Side-Chain Substitutions in a Minibinder for a Helix-Turn-Helix Protein

The starting design was a 94-residue minibinder that lay with its second and third helices against a helix-turn-helix domain-containing protein from Actinomycetes. None of the binders described here was made or assayed; their structures and binding effects are all computed predictions.

Target sequence: MQVRDPAVLRRWRKQRRYTQRELGMLVKRSHTTIHALETGKLRTLSEDLAISLASRLEVPWEDLFVERGAFGVSELSTAVQIA

Starting design: SNSPALEAAILAVVRPILQEKIQKAFDKVMKEFDGSPETLDDAKDKLVDKAADIRVDVIRTLGLEGLAEPIDKIVGKIVDKLEAKLEEKARRNQ

Predicted structure:
């Protein structure tokens, strides 16, 4: 999956009053991975992580993420890092 | 290859590289950090931002996308220890 807009992801975390560390612990990732996703340094993540993030932020996953191979974005290299 | 022995050997080489690079980033953050509680969160954010860059760069440069999760754990532990040093400095200034 890919992050639609890193800034929107950051805004929802802040809206829920989670620190990057707290959200990271809830989804079993380091806070540096949460930061990388929220700043656009890393755009690609596993489906499990995307669903877990959406669940914890109480936002439909479709508002935060796009499926890889979805409309218009399927041509990215499979060597891209996945969070 | 998904050999556990090969993965462990690769991580043993990568760990000191990550430690050195993140330590250098931390040294710059600590030097600029005035030790006040008011700027502690800013100092932590700068460290996390630099560590995230280092993670992405090291994985891409060395072609280690298959080890992203164990590398995430390594980076997280390094940053945890260094954030604790920033917190200790701020605590001394209270």
């Amino acid at each position: 999956m890919q992050v639609r807009d890193p800034a929107v992801l950051r805004r929802w975390r802040k809206q829920r009053r989670y620190t990057q560390r707290e959200l990271g612990m809830l989804v079993k990732r380091s806070h540096t991975t949460i930061h990388a996703l929220e700043t656009g340094k890393l755009r690609t993540l596993s489906e499990d992580l995307a669903i877990s993030l959406a669940s914890r932020l109480e936002v439909p996953w479709e508002d935060l993420f796009v499926e890889r191979g979805a409309f218009g974005v399927s041509e990215l290299s499979t060597a891209v890092q996945i969070a | 290859s998904n050999s556990p022995a090969l993965e462990a050997a690769i991580l043993a080489v990568v760990r000191p590289i990550l430690q050195e690079k993140i330590q250098k980033a931390f040294d710059k953050v600590m030097k600029e950090f005035d030790g006040s509680p008011e700027t502690l969160d800013d100092a932590k954010d700068k460290l996390v931002d630099k560590a995230a860059d280092i993670r992405v760069d090291v994985i891409r440069t060395l072609g280690l996308e298959g080890l992203a999760e164990p590398i995430d754990k390594i980076v997280g532990k390094i940053v945890d220890k260094l954030e604790a040093k920033l917190e200790e400095k701020a605590r001394r200034n209270q």

On binder helix 2, V48 and A52 packed against the target helix bearing T32, H35 and A36, while D49 and D53 formed salt bridges with target K41. Binder R55, V56, I59 and E65 met Q81, near the target's C-terminus. On helix 3, D72 hydrogen-bonded to target S30 and T33, V75 and V79 rested on target T32, and D80 and E83 paired with target R21. Each round compared one substitution with the reference, the best design up to that point.

In the first round, N2L seemed to help predicted binding. Position 2 lay in the binder's N-terminal loop, where neither asparagine nor leucine kept steady contact with the target, so the contacts did not explain the gain. The variant became the reference.

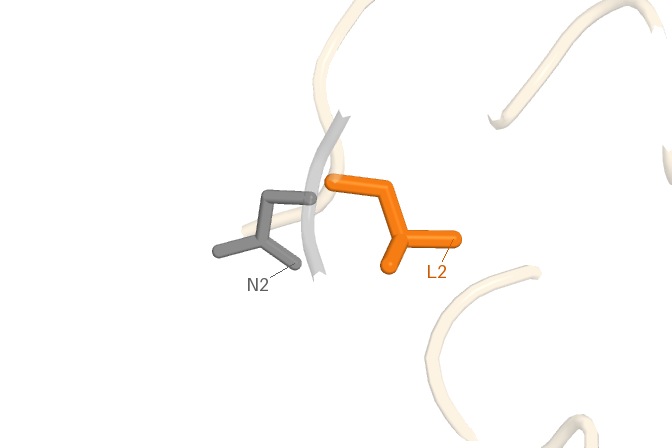
Binder N2L, with the old side chain gray and the new one orange; target residues, blue in the close-ups, are too distant to be drawn here. Dashes in these pictures mark polar contacts in a single prediction; the text goes by what most predictions agree on, which may be fewer bonds.

Per the model, E83R probably lowered affinity sharply, and no reliable bound arrangement emerged. On helix 3, the glutamate had made a salt bridge with target R21 and a hydrogen bond with target H31. Reversing its charge presumably replaced attraction to R21 with repulsion.

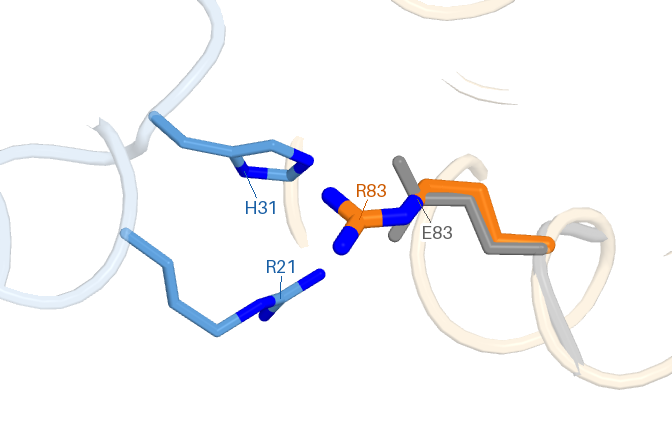
E83R laid onto the earlier design's pose, with target R21 and H31.

V56T was evaluated next, and the prediction was strongly unfavorable, with the binder's placement left uncertain. This helix 2 valine had packed against target K41 and hydrogen-bonded through its backbone to target Q81. Threonine has nearly the same shape but exchanges a methyl for a hydroxyl, which may have suited the nonpolar stem of the lysine poorly.

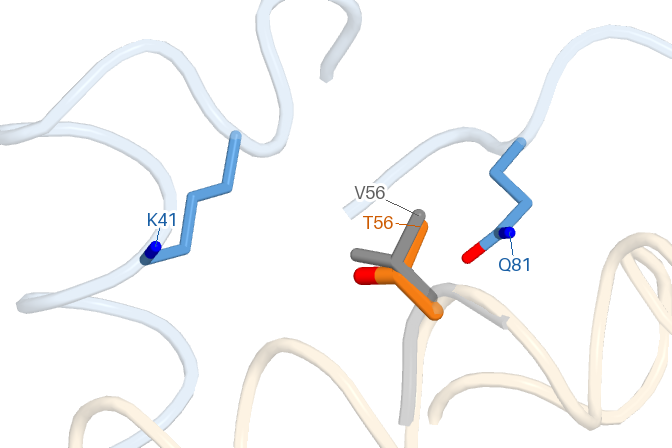
V56T laid onto the earlier design's pose, with target K41 and Q81.

Relative to the reference, D53S made a much poorer predicted binder, which could not be positioned with confidence. The aspartate, on helix 2, had lain against target K41 and formed a salt bridge with it. Serine is shorter and neutral, and the neighboring acid D49 apparently could not compensate.

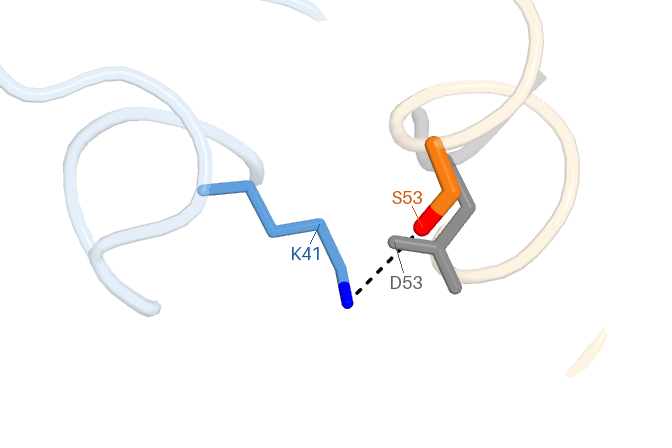
D53S with target K41.

D80W greatly weakened predicted binding and left no dependable model of the complex. It removed one of the two helix 3 carboxylates paired with target R21. Either the lost charge or the bulk of the indole ring could have been responsible.

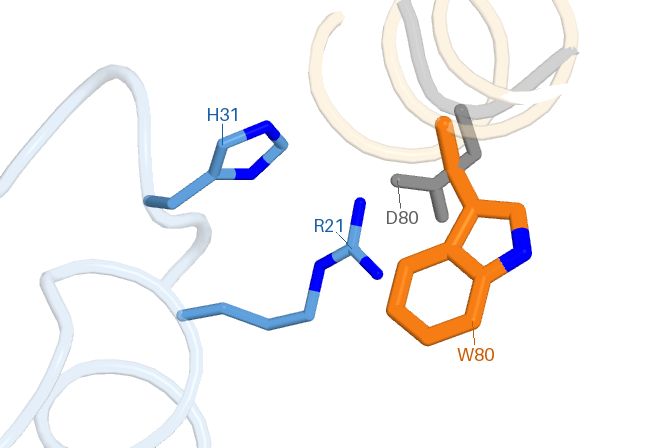
D80W with target R21 and H31.

When E83D was introduced, the complex was predicted to be far weaker, and its geometry was unresolved. Aspartate kept the negative charge but was one methylene shorter. This suggested that position 83 needed reach as well as charge to engage target R21 and H31.

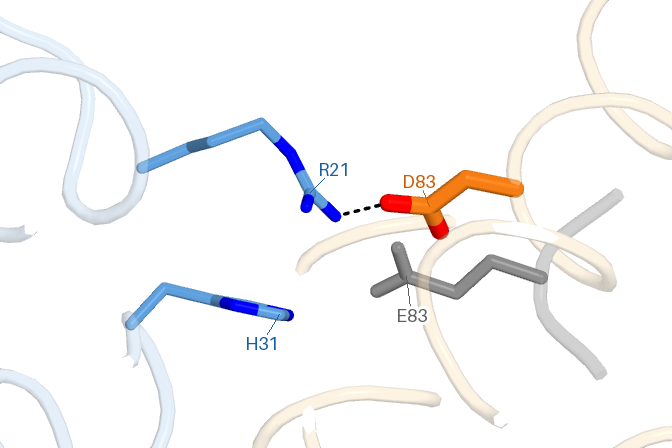
E83D with target R21 and H31.

The E65D change seemed to hurt computed binding. In the loop between binder helices 2 and 3, the glutamate had rested against target Q81, whereas aspartate only grazed target A79 and Q81. Binder A52 also lost its packing on target K41, so the shortening may have disturbed the fit beyond the loop.

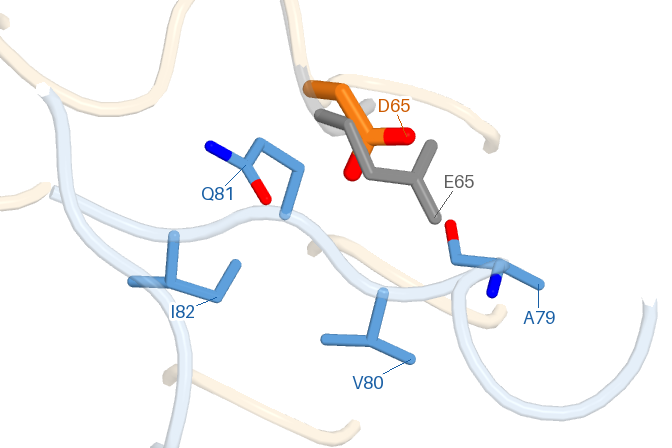
E65D with target A79, V80, Q81 and I82.

According to the model, V75F probably cost a great deal of affinity, and no convincing binding mode was found. The valine on helix 3 had packed against target T32. A phenyl ring is also hydrophobic, but it was probably too large for the space between the helices.

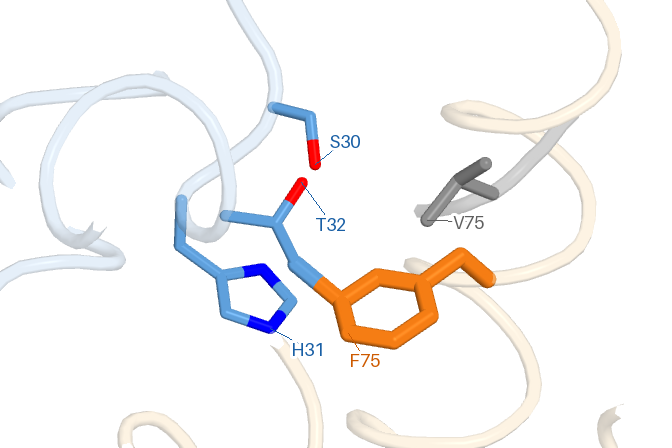
V75F with target S30, H31 and T32.

E69Y was assessed for its effect on binding, and the computed verdict was heavily unfavorable, with no trustworthy placement. This helix 3 glutamate had only brushed target R29, so direct contacts hardly explained so large a loss. An acid near that arginine may have supplied longer-range attraction that tyrosine could not.

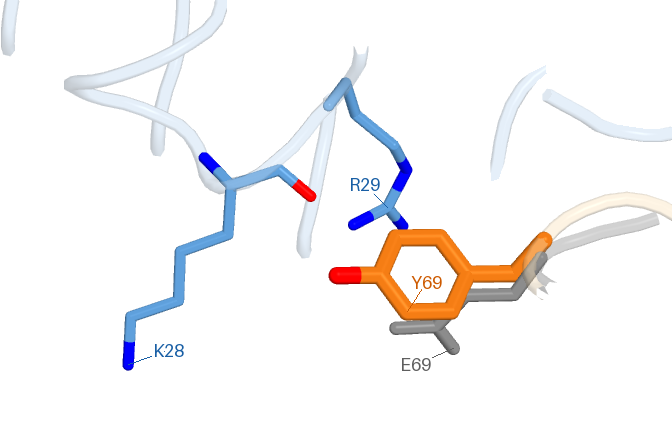
E69Y laid onto the earlier design's pose, with target K28 and R29.

Compared with the reference, V79H gave a far poorer binder in the model, and its orientation on the target was uncertain. The valine, one turn along helix 3 from V75, had packed against target H31 and T32. A larger, polar imidazole probably fitted badly there.

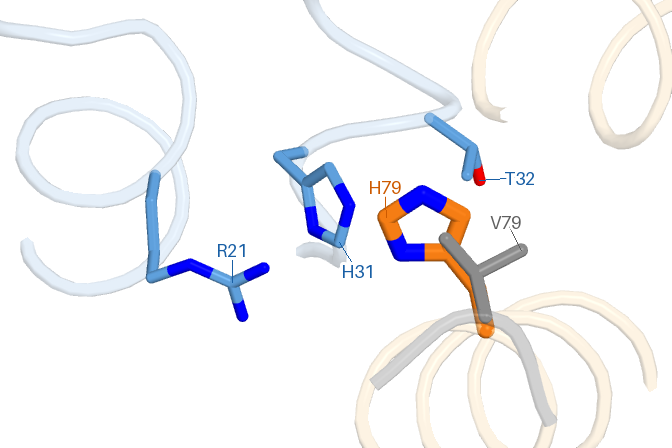
V79H with target R21, H31 and T32.

I59L weakened predicted binding. The helix 2 isoleucine had packed against target Q81, but leucine made only glancing contact with target I82. Binder R55 gained a hydrogen bond to the I82 backbone, while V56 and E65 lost their contacts with Q81 and D49 lost its packing on target H35. Moving a side-chain branch thus appeared to rearrange contacts well beyond the site.

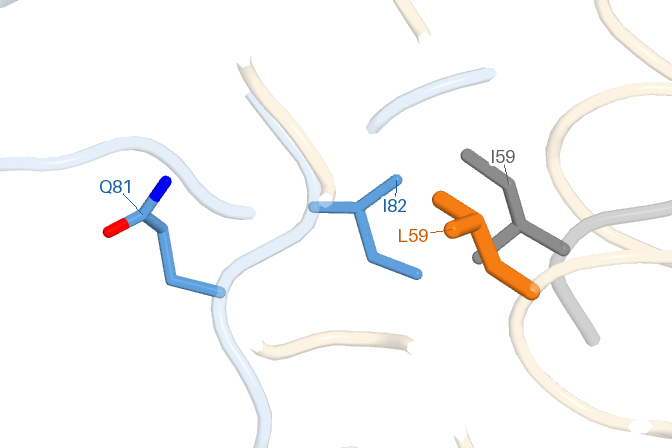
I59L with target Q81 and I82.

With E83S in place, the modelled complex was much weaker and had no well-defined arrangement. Serine offered neither the charge for target R21 nor, probably, the length to reach target H31. Together with the arginine and aspartate variants, it pointed to a need for a long acidic side chain.

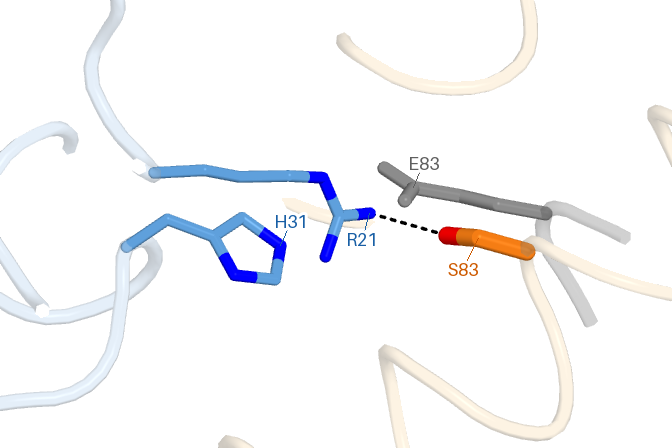
E83S with target R21 and H31.

The V56L change seemed to hurt predicted binding badly, and the binder could not be placed reliably. Leucine preserved the hydrophobic character of the valine beside target K41 and Q81, but was longer and branched differently. Given the threonine result, the site appeared to require both a nonpolar surface and a compact shape.

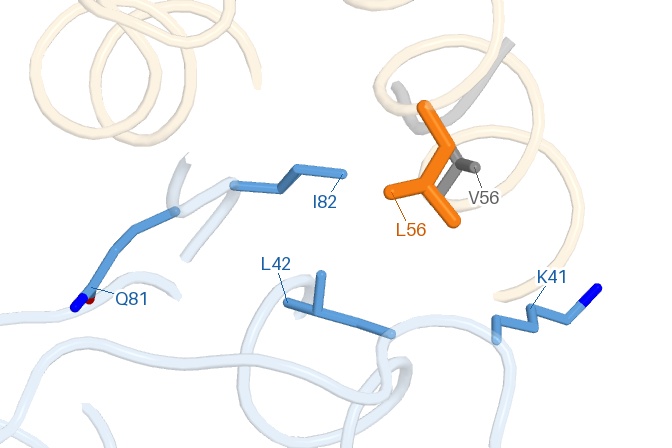
V56L with target K41, L42, Q81 and I82.

Per the model, R55M probably raised affinity by a large margin. The helix 2 arginine had hydrogen-bonded to target Q81, whereas methionine packed against target T32. Binder V48 shifted from T32 to target H31, E69 and D72 gained packing on target R29, and V56 and I59 lost contacts with Q81. A flexible, uncharged chain plausibly let the binder settle against the target helix, and it also removed a positive charge facing a basic surface. R55M was carried forward alongside N2L.

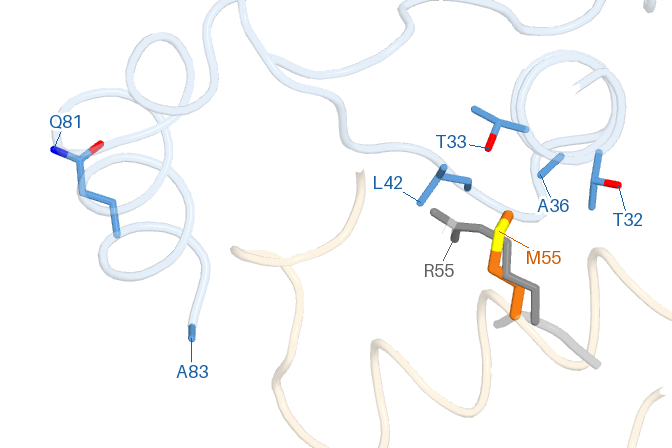
R55M with target T32, T33, A36, L42, Q81 and A83.

D49S was then evaluated, and the predicted effect was strongly unfavorable. From helix 2, the aspartate had made a hydrogen bond with target H35 and a salt bridge with target K41. Serine scarcely reached either, and binder A52 lost its packing on target A36. The carboxylate seemed to secure this part of the helix.

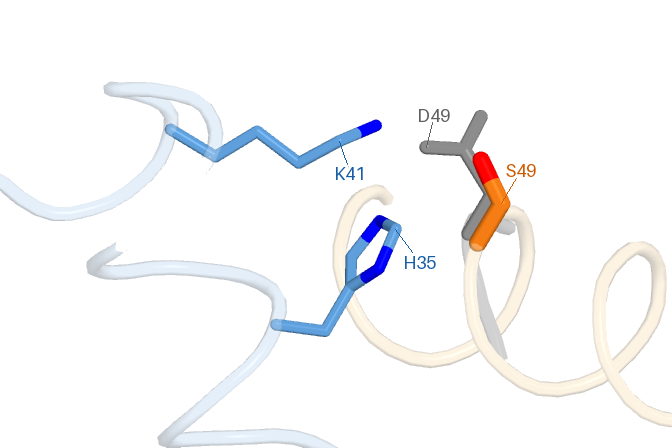
D49S with target H35 and K41.

Against the same reference, D49E made a much poorer predicted binder. Glutamate kept both the hydrogen bond to target H35 and the salt bridge to target K41, and even added packing on K41, so the contacts did not account for the loss. The longer chain may have made the same bonds with less favorable geometry.

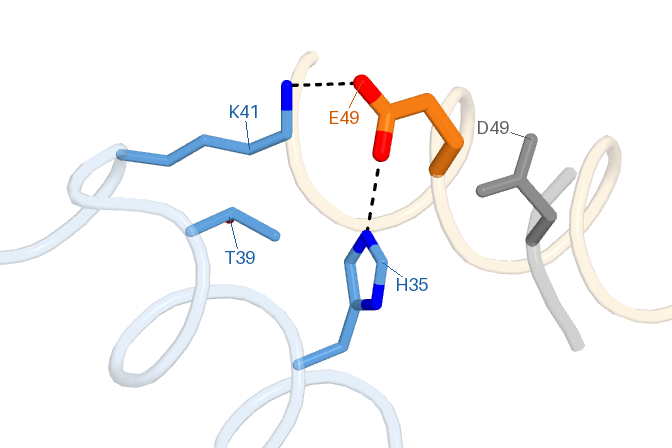
D49E with target H35, T39 and K41.

D72G severely weakened computed binding. This helix 3 aspartate had packed against target R29 and S30 and hydrogen-bonded to the S30 backbone and the side chains of S30 and T33. Glycine retained only a bond from its own backbone to S30. Carboxylates are well suited to the start of a helix, where S30 and T33 lay, and losing that match probably mattered; glycine may also have loosened the binder's helix.

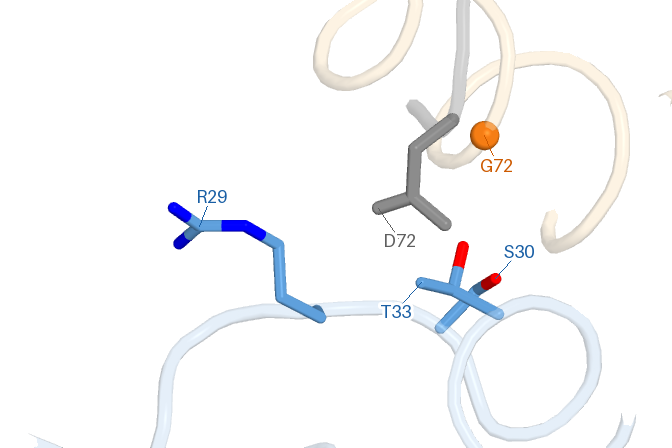
D72G with target R29, S30 and T33.

When A68Q was introduced, the complex was predicted to be tighter. The helix 3 alanine had made no lasting contact with the target. Glutamine packed against target L42 and hydrogen-bonded to the backbone of target T44, its length and amide tip apparently suiting this loop. The variant became the reference.

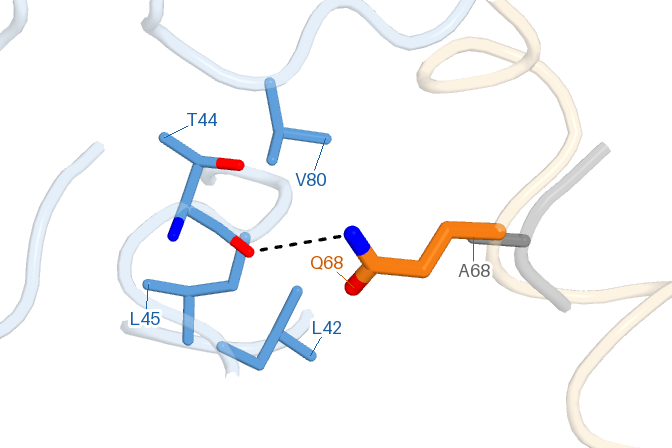
A68Q with target L42, T44, L45 and V80.

The M55F change seemed to do little or nothing to predicted binding. Methionine had packed against target T32, while phenylalanine only lightly touched target T33 and L42. The position appeared to accept either nonpolar side chain, and methionine was retained.

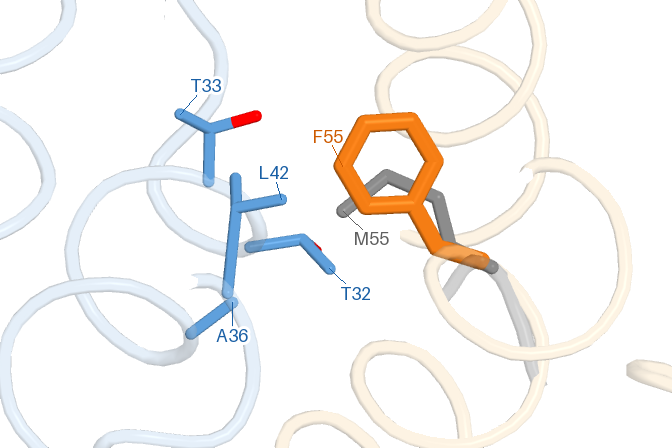
M55F with target T32, T33, A36 and L42.

The best design overall combined N2L, R55M and A68Q. It had a confidently modelled interface and was predicted to bind far better than the starting design.

Final design: SLSPALEAAILAVVRPILQEKIQKAFDKVMKEFDGSPETLDDAKDKLVDKAADIMVDVIRTLGLEGLQEPIDKIVGKIVDKLEAKLEEKARRNQ

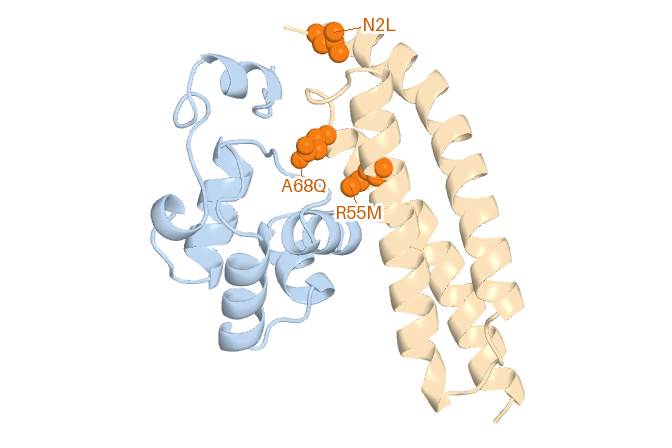
The final complex, with the target pale blue, the binder pale orange and the side chains that differ from the start as orange spheres.

For this target, the predictions favored acidic binder residues around a compact nonpolar center. Aspartates at 49 and 53 served target K41, with D49 also bonding to target H35. D80 and E83 served target R21, D72 bonded to target S30 and T33, and E69 ended in a salt bridge with target R29. In the center, the model preferred valines at 56, 75 and 79 and methionine or phenylalanine over arginine at 55, with V48 and A52 packing against the target helix. Glutamine at 68 extended the interface to target L42 and T44. Contacts with target Q81 seemed dispensable, although the substitutions tried at nearby binder I59 and E65 were unfavorable. The predictions argued against removing or reversing the interface's negative charges, exchanging aspartate and glutamate at 49, 65 or 83, and putting larger or more polar side chains in place of those three valines.